A tryptophan on one of the target's β-strands offers a broad aromatic face to a binder, with an arginine and a methionine nearby. The target is an ASCH domain-containing protein from Hymenobacter, possibly a single domain of it, and the binder is a helical miniprotein of 73 residues.

Target sequence: MNSLDKVRSWVEMGKQIGKAVRCERGEQPAWLSVGIQKWEGTYKLYISEIREADMTAEKFIRNDLLSYASFEKLLDAYPGQTVPIEELAPLKGQRLFNPRFKDYLYE

Starting binder: RSDMTVEELIEELERLYAGTPESQSVNRARMMLDEVDELREDGSPPALRSAAQSEKALRPFAVAQLEKYEASQ

Folding the sequences together gives this model.
């Protein structure tokens, strides 16, 4: 668990932070992925949800990239019930989402 | 590939896709595998069942991604 000050510091530095969690969605498990990155002066929030059965086909329930004018506005909108923002951390590998291009994430 | 674990497949994908846009799917898979490891450490029967289920779903994804990389070379 990270402090909100630590999370803010990562975001203001332009680091991409995120977390994925497994959710039960009735009969099929799904994965909720949440990510944040400051990019070109805006604060990007990525939210995706995909059933395990649909992963190879990359068929998402939800695959959204949202933009906010400030970190505070992102915080106000942040869906914290499943993944508290303090659980987000810099990713070990490459990007969870591309903050520049939504078109790669739509289909 | 049948002789590689899911962990080994994802490690290879992380090396091959490093620095590319395609790494997005690979990084998601890594995050999922990390959660699978946490479920195994929990050790309860539901957690172990969930871990096995998720790993089973990750394997065909990882194989497909590796095949896509090889076809692009």
């Amino acid at each position: 668990m990270n402090s909100l000050d630590k999370v803010r510091s990562w975001v203001e530095m332009g680091k991409q932070i995120g977390k994925a969690v497994r959710c039960e969605r009735g009969e099929q498990p799904a994965w909720l992925s949440v990510g944040i990155q400051k990019w070109e002066g805006t604060y990007k929030l990525y939210i995706s949800e995909i059933r395990e059965a649909d992963m190879t086909a990359e068929k998402f329930i939800r695959n959204d990239l949202l933009s906010y004018a400030s970190f505070e506005k992102l915080l106000d909108a942040y869906p914290g019930q499943t993944v508290p923002i303090e659980e987000l951390a810099p990713l070990k590998g490459q990007r969870l989402f591309n903050p520049r291009f939504k078109d790669y994430l739509y289909e | 590939r049948s002789d590689m674990t899911v962990e080994e497949l994802i490690e290879e994908l992380e090396r091959l896709y490093a620095g590319t846009p395609e790494s997005q799917s690979v990084n998601r898979a890594r995050m999922m595998l990390d959660e699978v490891d946490e479920l195994r450490e929990d050790g309860s029967p539901p957690a172990l069942r969930s871990a096995a289920q998720s790993e089973k779903a990750l394997r065909p994804f990882a194989v497909a991604q590796l095949e896509k990389y090889e076809a692009s070379q």

All structures and binding outcomes here are predicted by a model, not measured. The binder's second helix lies across the target's strands, including that tryptophan, W31, and reaches the loop around L96. Its third helix meets the target's R22, E52, M55 and T56. Each design is built on the best so far, called the reference, and compared with it.

## M32Y and L58Y

The binder's M32 rests against the target's W31 and M55, and its L58 also touches M55. With tyrosine at both positions, the binder is predicted to bind less avidly. The model cannot place this design with confidence. Two rigid rings may be too bulky around M55, though either substitution could be responsible. The starting design remains the reference.

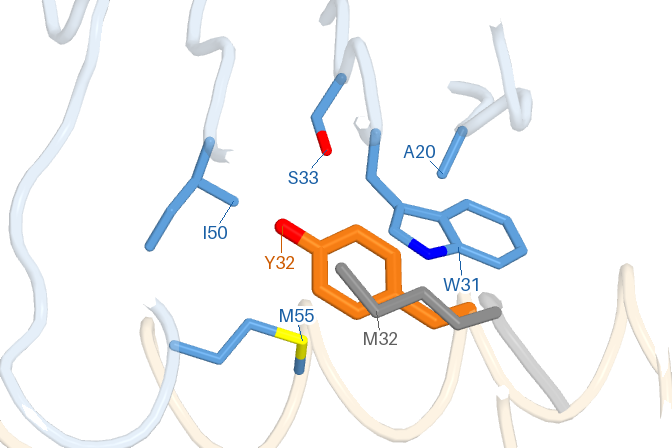
M32Y near the target's W31 and M55, with the old side chain gray, the new one orange and target residues blue. Here and below, any dashes link polar atoms that lie close in one sampled model; the text follows the consensus of the predictions, so the two can differ.

## P60I

The binder's P60, in the third helix, only grazes the target's T56. The predicted verdict on P60I is strongly detrimental, and no reliable pose emerges. So faint a contact cannot explain the loss. Perhaps the proline shapes the helix in a way its neighbours depend on. It stays.

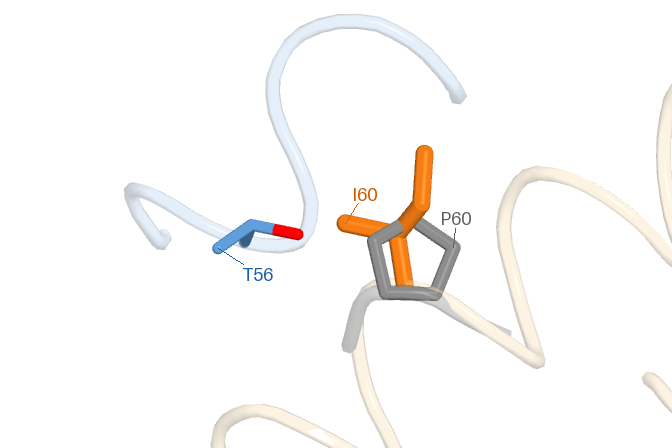
P60I beside the target's T56, with the variant laid onto the earlier design's pose.

## Q53N and F61Y

The binder's Q53 hydrogen-bonds to the target's R22 and touches P29. Its F61 lies against the target's M55 and T56, with a backbone hydrogen bond to the latter. For Q53N with F61Y, the model expects binding to fall, and the pose becomes uncertain. The shorter amide might not reach R22, or the new hydroxyl might lack a partner. Both are dropped.

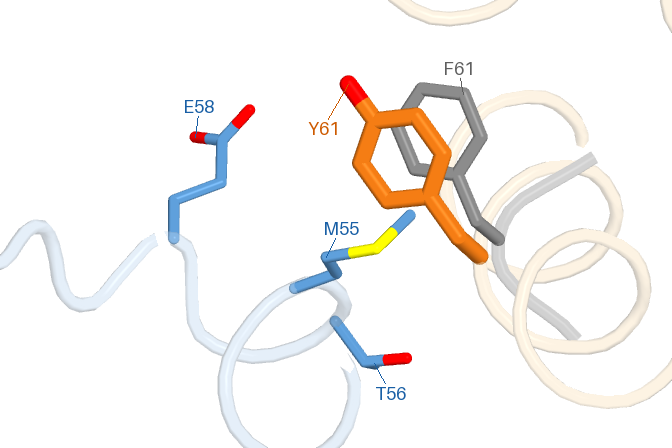
F61Y near the target's M55, T56 and E58.

## Y17N

Y17, in the binder's first helix, has no lasting contact with the target. Introduce Y17N and what you get is no real shift in predicted binding. The asparagine brushes the target's Q94, the binder's E14 gains a backbone hydrogen bond to that residue, and its K68 pairs with the target's E58. These additions apparently count for little, and the reference is unchanged.

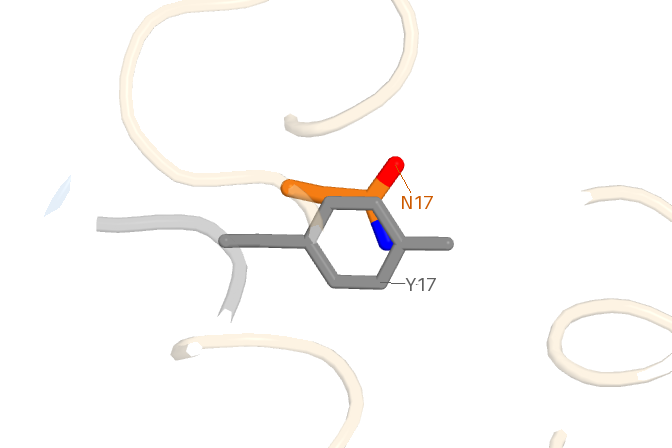
Y17N, with no target residue close enough to be drawn.

## E35Y and F61W

The binder's E35 lies against the target's W31, while its F61 contacts M55 and T56. Together, E35Y and F61W improve predicted binding, and this design becomes the reference.

Y35 spreads across the target's V21, R22 and W31, whereas W61 keeps only M55. Elsewhere, the binder's R28 reaches the target's S33, its M31 reaches G18, and its E38 forms a salt bridge with K19, although Q53 loses P29. A ring plausibly suits this largely nonpolar patch better than a carboxylate, but the credit cannot be divided between the two substitutions.

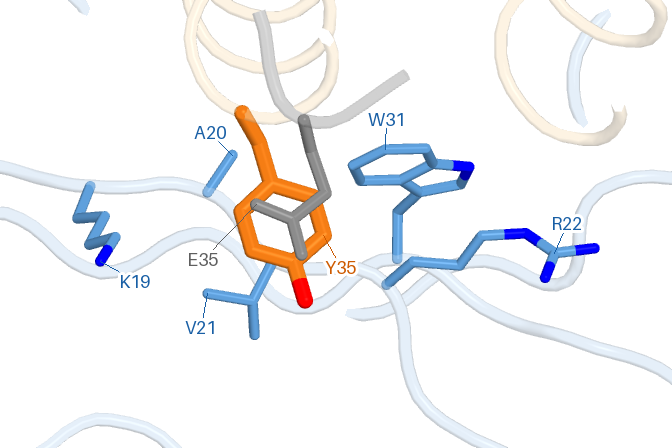
E35Y beside the target's V21, R22 and W31.

## M32I

The binder's M32 still touches the target's W31 and M55. With M32I, the model predicts a far less avid binder and finds no convincing pose. Isoleucine is hydrophobic too, but it branches close to the backbone. Taken with the earlier tyrosine design, this suggests that the site needs methionine's slender, flexible chain. M32 stays.

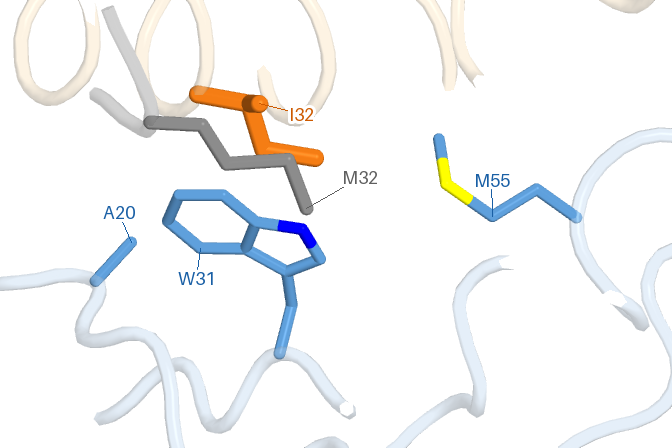
M32I among the target's A20, W31 and M55.

## A64N

The binder's A64 makes only glancing contact with the target's T56. The computed verdict on A64N is detrimental, so alanine is kept. The asparagine sits more fully against T56, but gains no hydrogen bond to the target. Partly burying an unpaired amide may cost more than the contact returns, and asparagine is also a poorer helix former.

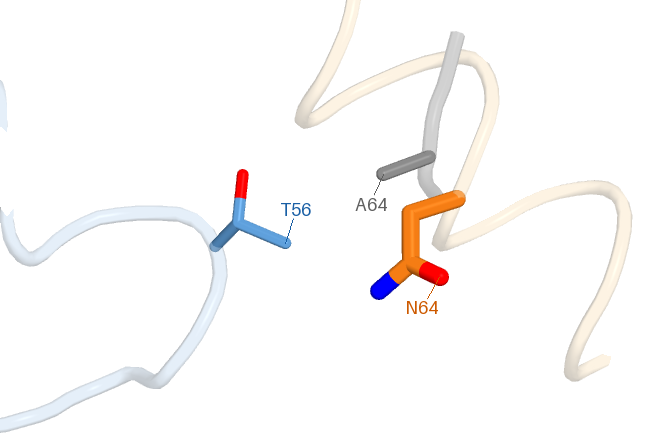
A64N next to the target's T56.

## Q24M and D34Y

The binder's Q24 hydrogen-bonds to the target's Y46 and the backbone of L96, and leans on L96 and F97. Its D34 just reaches the target's K92. For Q24M with D34Y, the model expects binding to fall sharply, with no trustworthy pose. Methionine cannot replace those hydrogen bonds, and tyrosine removes a negative charge near a lysine. Either could matter, and neither substitution is kept.

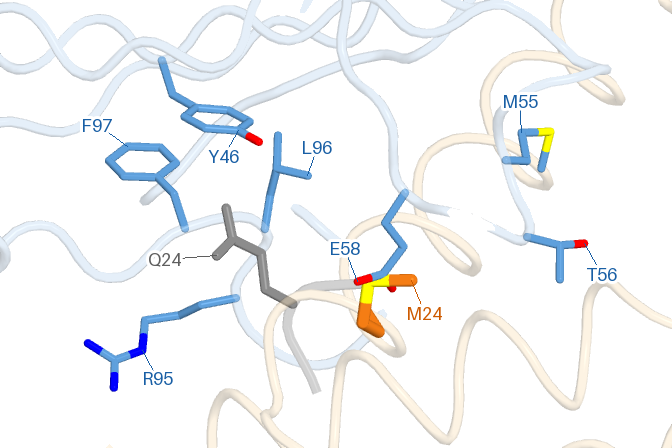
Q24M near the target's Y46, L96 and F97, with the variant laid onto the earlier design's pose.

## S54A

The binder's S54 hydrogen-bonds to the target's R22 and sits against W31. Introduce S54A and you get a large predicted improvement in binding, making this the new reference.

Alanine keeps the W31 contact and gives up the hydrogen bond. The binder's Q24 also loses the target's Y46, and its M32 loses M55, so the gain does not come from added contacts. More likely, a small methyl group suits the tryptophan better than a hydroxyl that must shed its water, and alanine also steadies the helix.

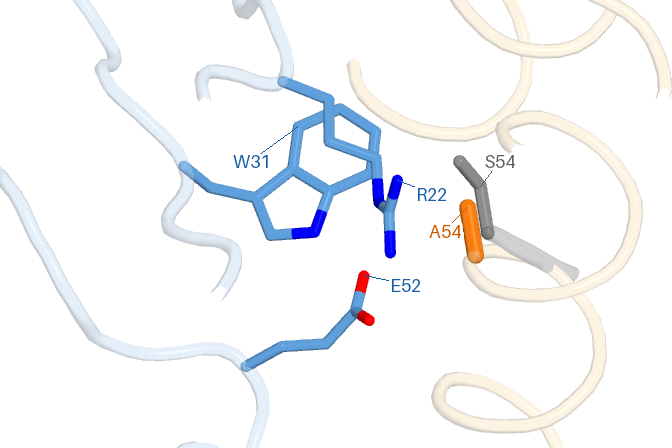
S54A among the target's R22, W31 and E52.

## N27A

The binder's N27 touches the target's Q94 and R95 and hydrogen-bonds to the backbone of R95. N27A is predicted to improve binding, and it joins the reference.

A27 touches only Q94. The binder's S23 now meets Q94 too, while its Q24 regains the target's Y46 and its M32 regains M55. Replacing asparagine with a nonpolar residue may favor the helix and let it settle against the loop, outweighing the lost hydrogen bond.

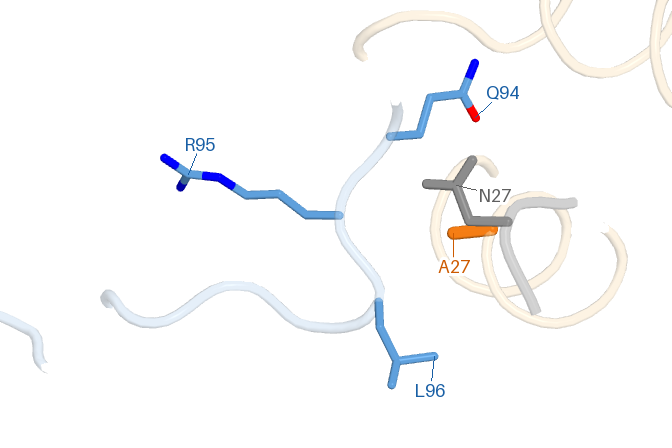
N27A beside the target's Q94, R95 and L96.

## E38K and A54V

The binder's E38 forms a salt bridge with the target's K19, and its A54 rests on W31. With E38K and A54V, the binder is expected to bind less avidly, so the reference stands.

K38 finds no steady partner, while V54 touches both R22 and W31. The binder's W61 picks up the target's T56 and its P21 picks up N98, but Q24 loses both hydrogen bonds and S23 loses Q94. Charge reversal beside K19 and crowding at W31 are both plausible causes.

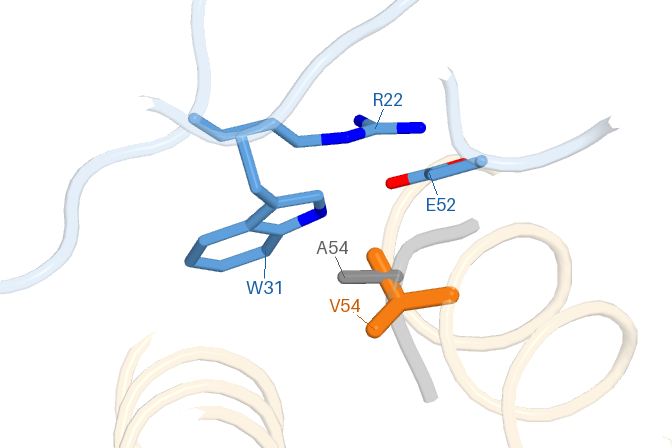
A54V among the target's R22, W31 and E52.

## Q53E

The binder's Q53 hydrogen-bonds to the target's R22. The predicted verdict on Q53E is inconsequential. Glutamate turns the hydrogen bond into a salt bridge, but the greater cost of stripping water from a charge may cancel the benefit. The reference keeps glutamine.

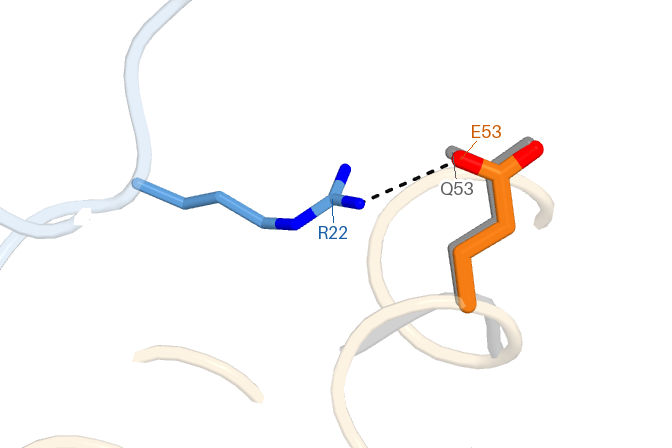
Q53E with the target's R22.

## E70R

E70, near the end of the binder's third helix, makes no steady contact with the target. For E70R, the model expects binding to hold. Arginine finds no partner either, which probably explains why reversing the charge matters so little. It is not carried forward.

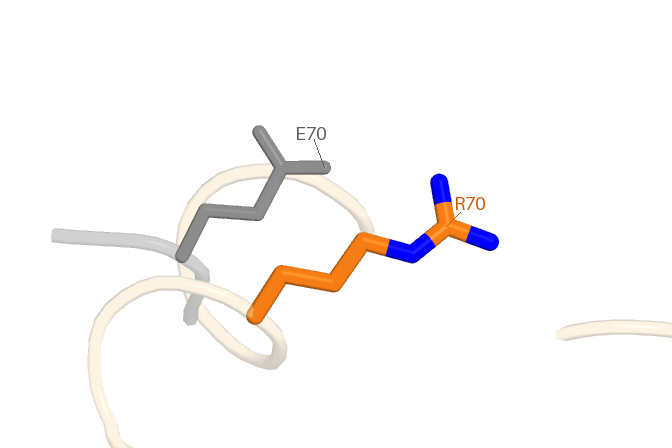
E70R, with no target residue near enough to be drawn.

## Q24R and S50E

The binder's Q24 touches the target's L96 and hydrogen-bonds to its backbone and to Y46. Its S50 hydrogen-bonds to the target's R22. Introduce Q24R with S50E and predicted binding hardly shifts, so the reference stays.

R24 lies along L96 and F97 without those hydrogen bonds, E50 forms a salt bridge with R22, and the binder's D34 loses its salt bridge to the target's K92. Gains and losses may offset each other. Glutamine at 24 is evidently replaceable, at least in this pairing.

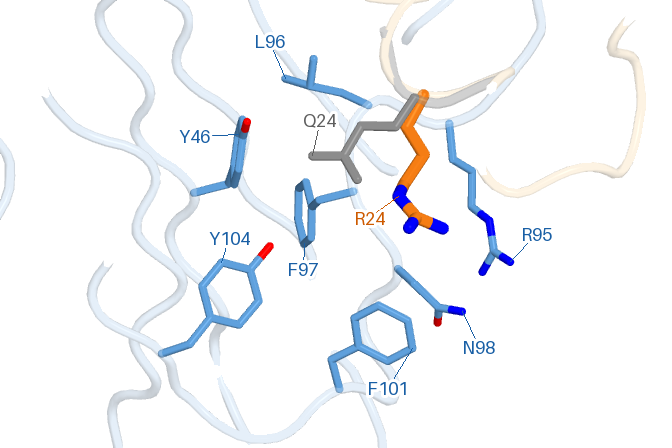
Q24R near the target's Y46, L96 and F97.

## A27V

The binder's A27 touches the target's Q94. A27V has essentially no effect on predicted binding and is not adopted. Valine extends to R95 and L96, and the binder's R28 gains a hydrogen bond to the target's S48, while S23 loses Q94. There seems to be room here, which suggests that asparagine's drawback lay in its polarity or helix preference more than its size.

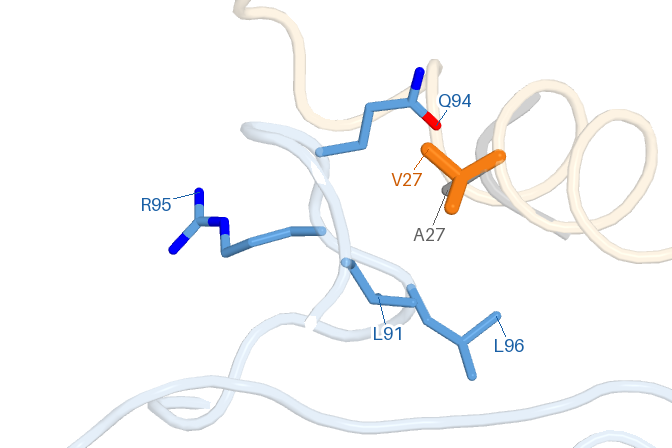
A27V beside the target's Q94, R95 and L96.

## S25N and A54M

The binder's S25 skims the target's E58, and its A54 sits on W31. With S25N and A54M, the model predicts much less avid binding, and both are discarded.

N25 still only skims E58, while M54 touches R22 and W31. The binder's M32 and L58 both lose the target's M55, and its Y35 loses W31. Instead, M32 meets the target's A20, and the binder's A57 and L58 meet W31. This looks like a long side chain disturbing the hydrophobic core, although S25N cannot be cleared of blame.

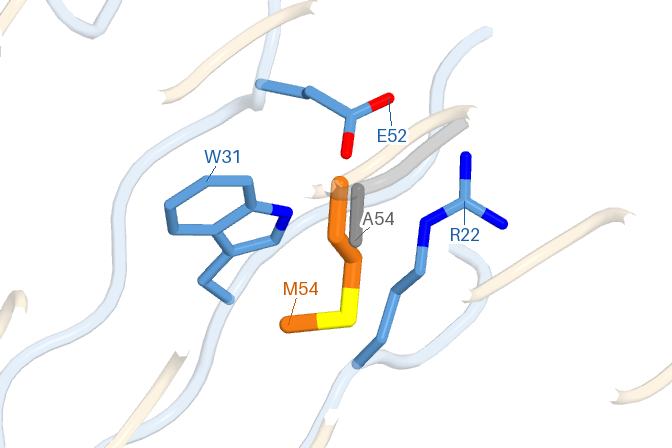
A54M among the target's R22, W31 and E52.

## What the target wants

The best design carries N27A, E35Y, S54A and F61W. Its predicted binding is far better than that of the start, and its interface is modelled with confidence.

Final binder: RSDMTVEELIEELERLYAGTPESQSVARARMMLDYVDELREDGSPPALRSAAQAEKALRPWAVAQLEKYEASQ

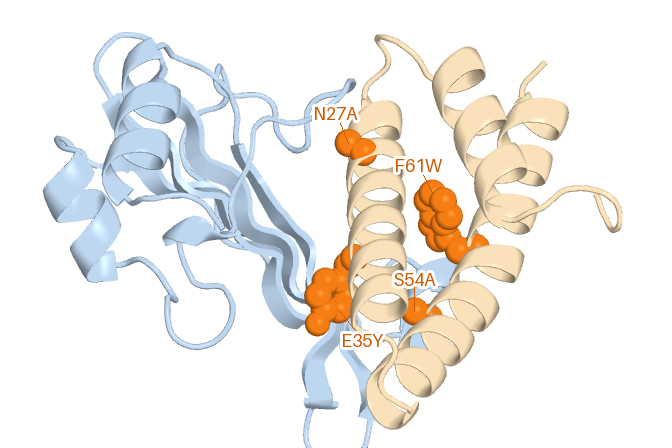
The whole final complex, with the target pale blue, the binder pale orange and the side chains that differ from the start as orange spheres.

The predictions favor a closely fitted hydrophobic centre around the target's W31 and M55, with flexible methionine at binder position 32 and small alanine at 54. Tyrosine at 35 and tryptophan at 61 are favored as a pair, and L58 also covers M55. The binder's M31 and R28, never varied, bridge the target's strands and L96, and position 27 suits a small nonpolar residue such as alanine or valine.

Around the edge, the binder's Q24 hydrogen-bonds to the target's Y46 and L96, and its D34 and E38 pair with K92 and K19. Binder positions 50 and 53 meet the target's R22, where new salt bridges bring no evident predicted gain. The predictions argue against isoleucine at 32 or in place of P60, and against asparagine at 64. Less certainly, since these changes came in pairs, they discourage rings at 32 and 58, larger side chains at 54 and a positive charge at 38.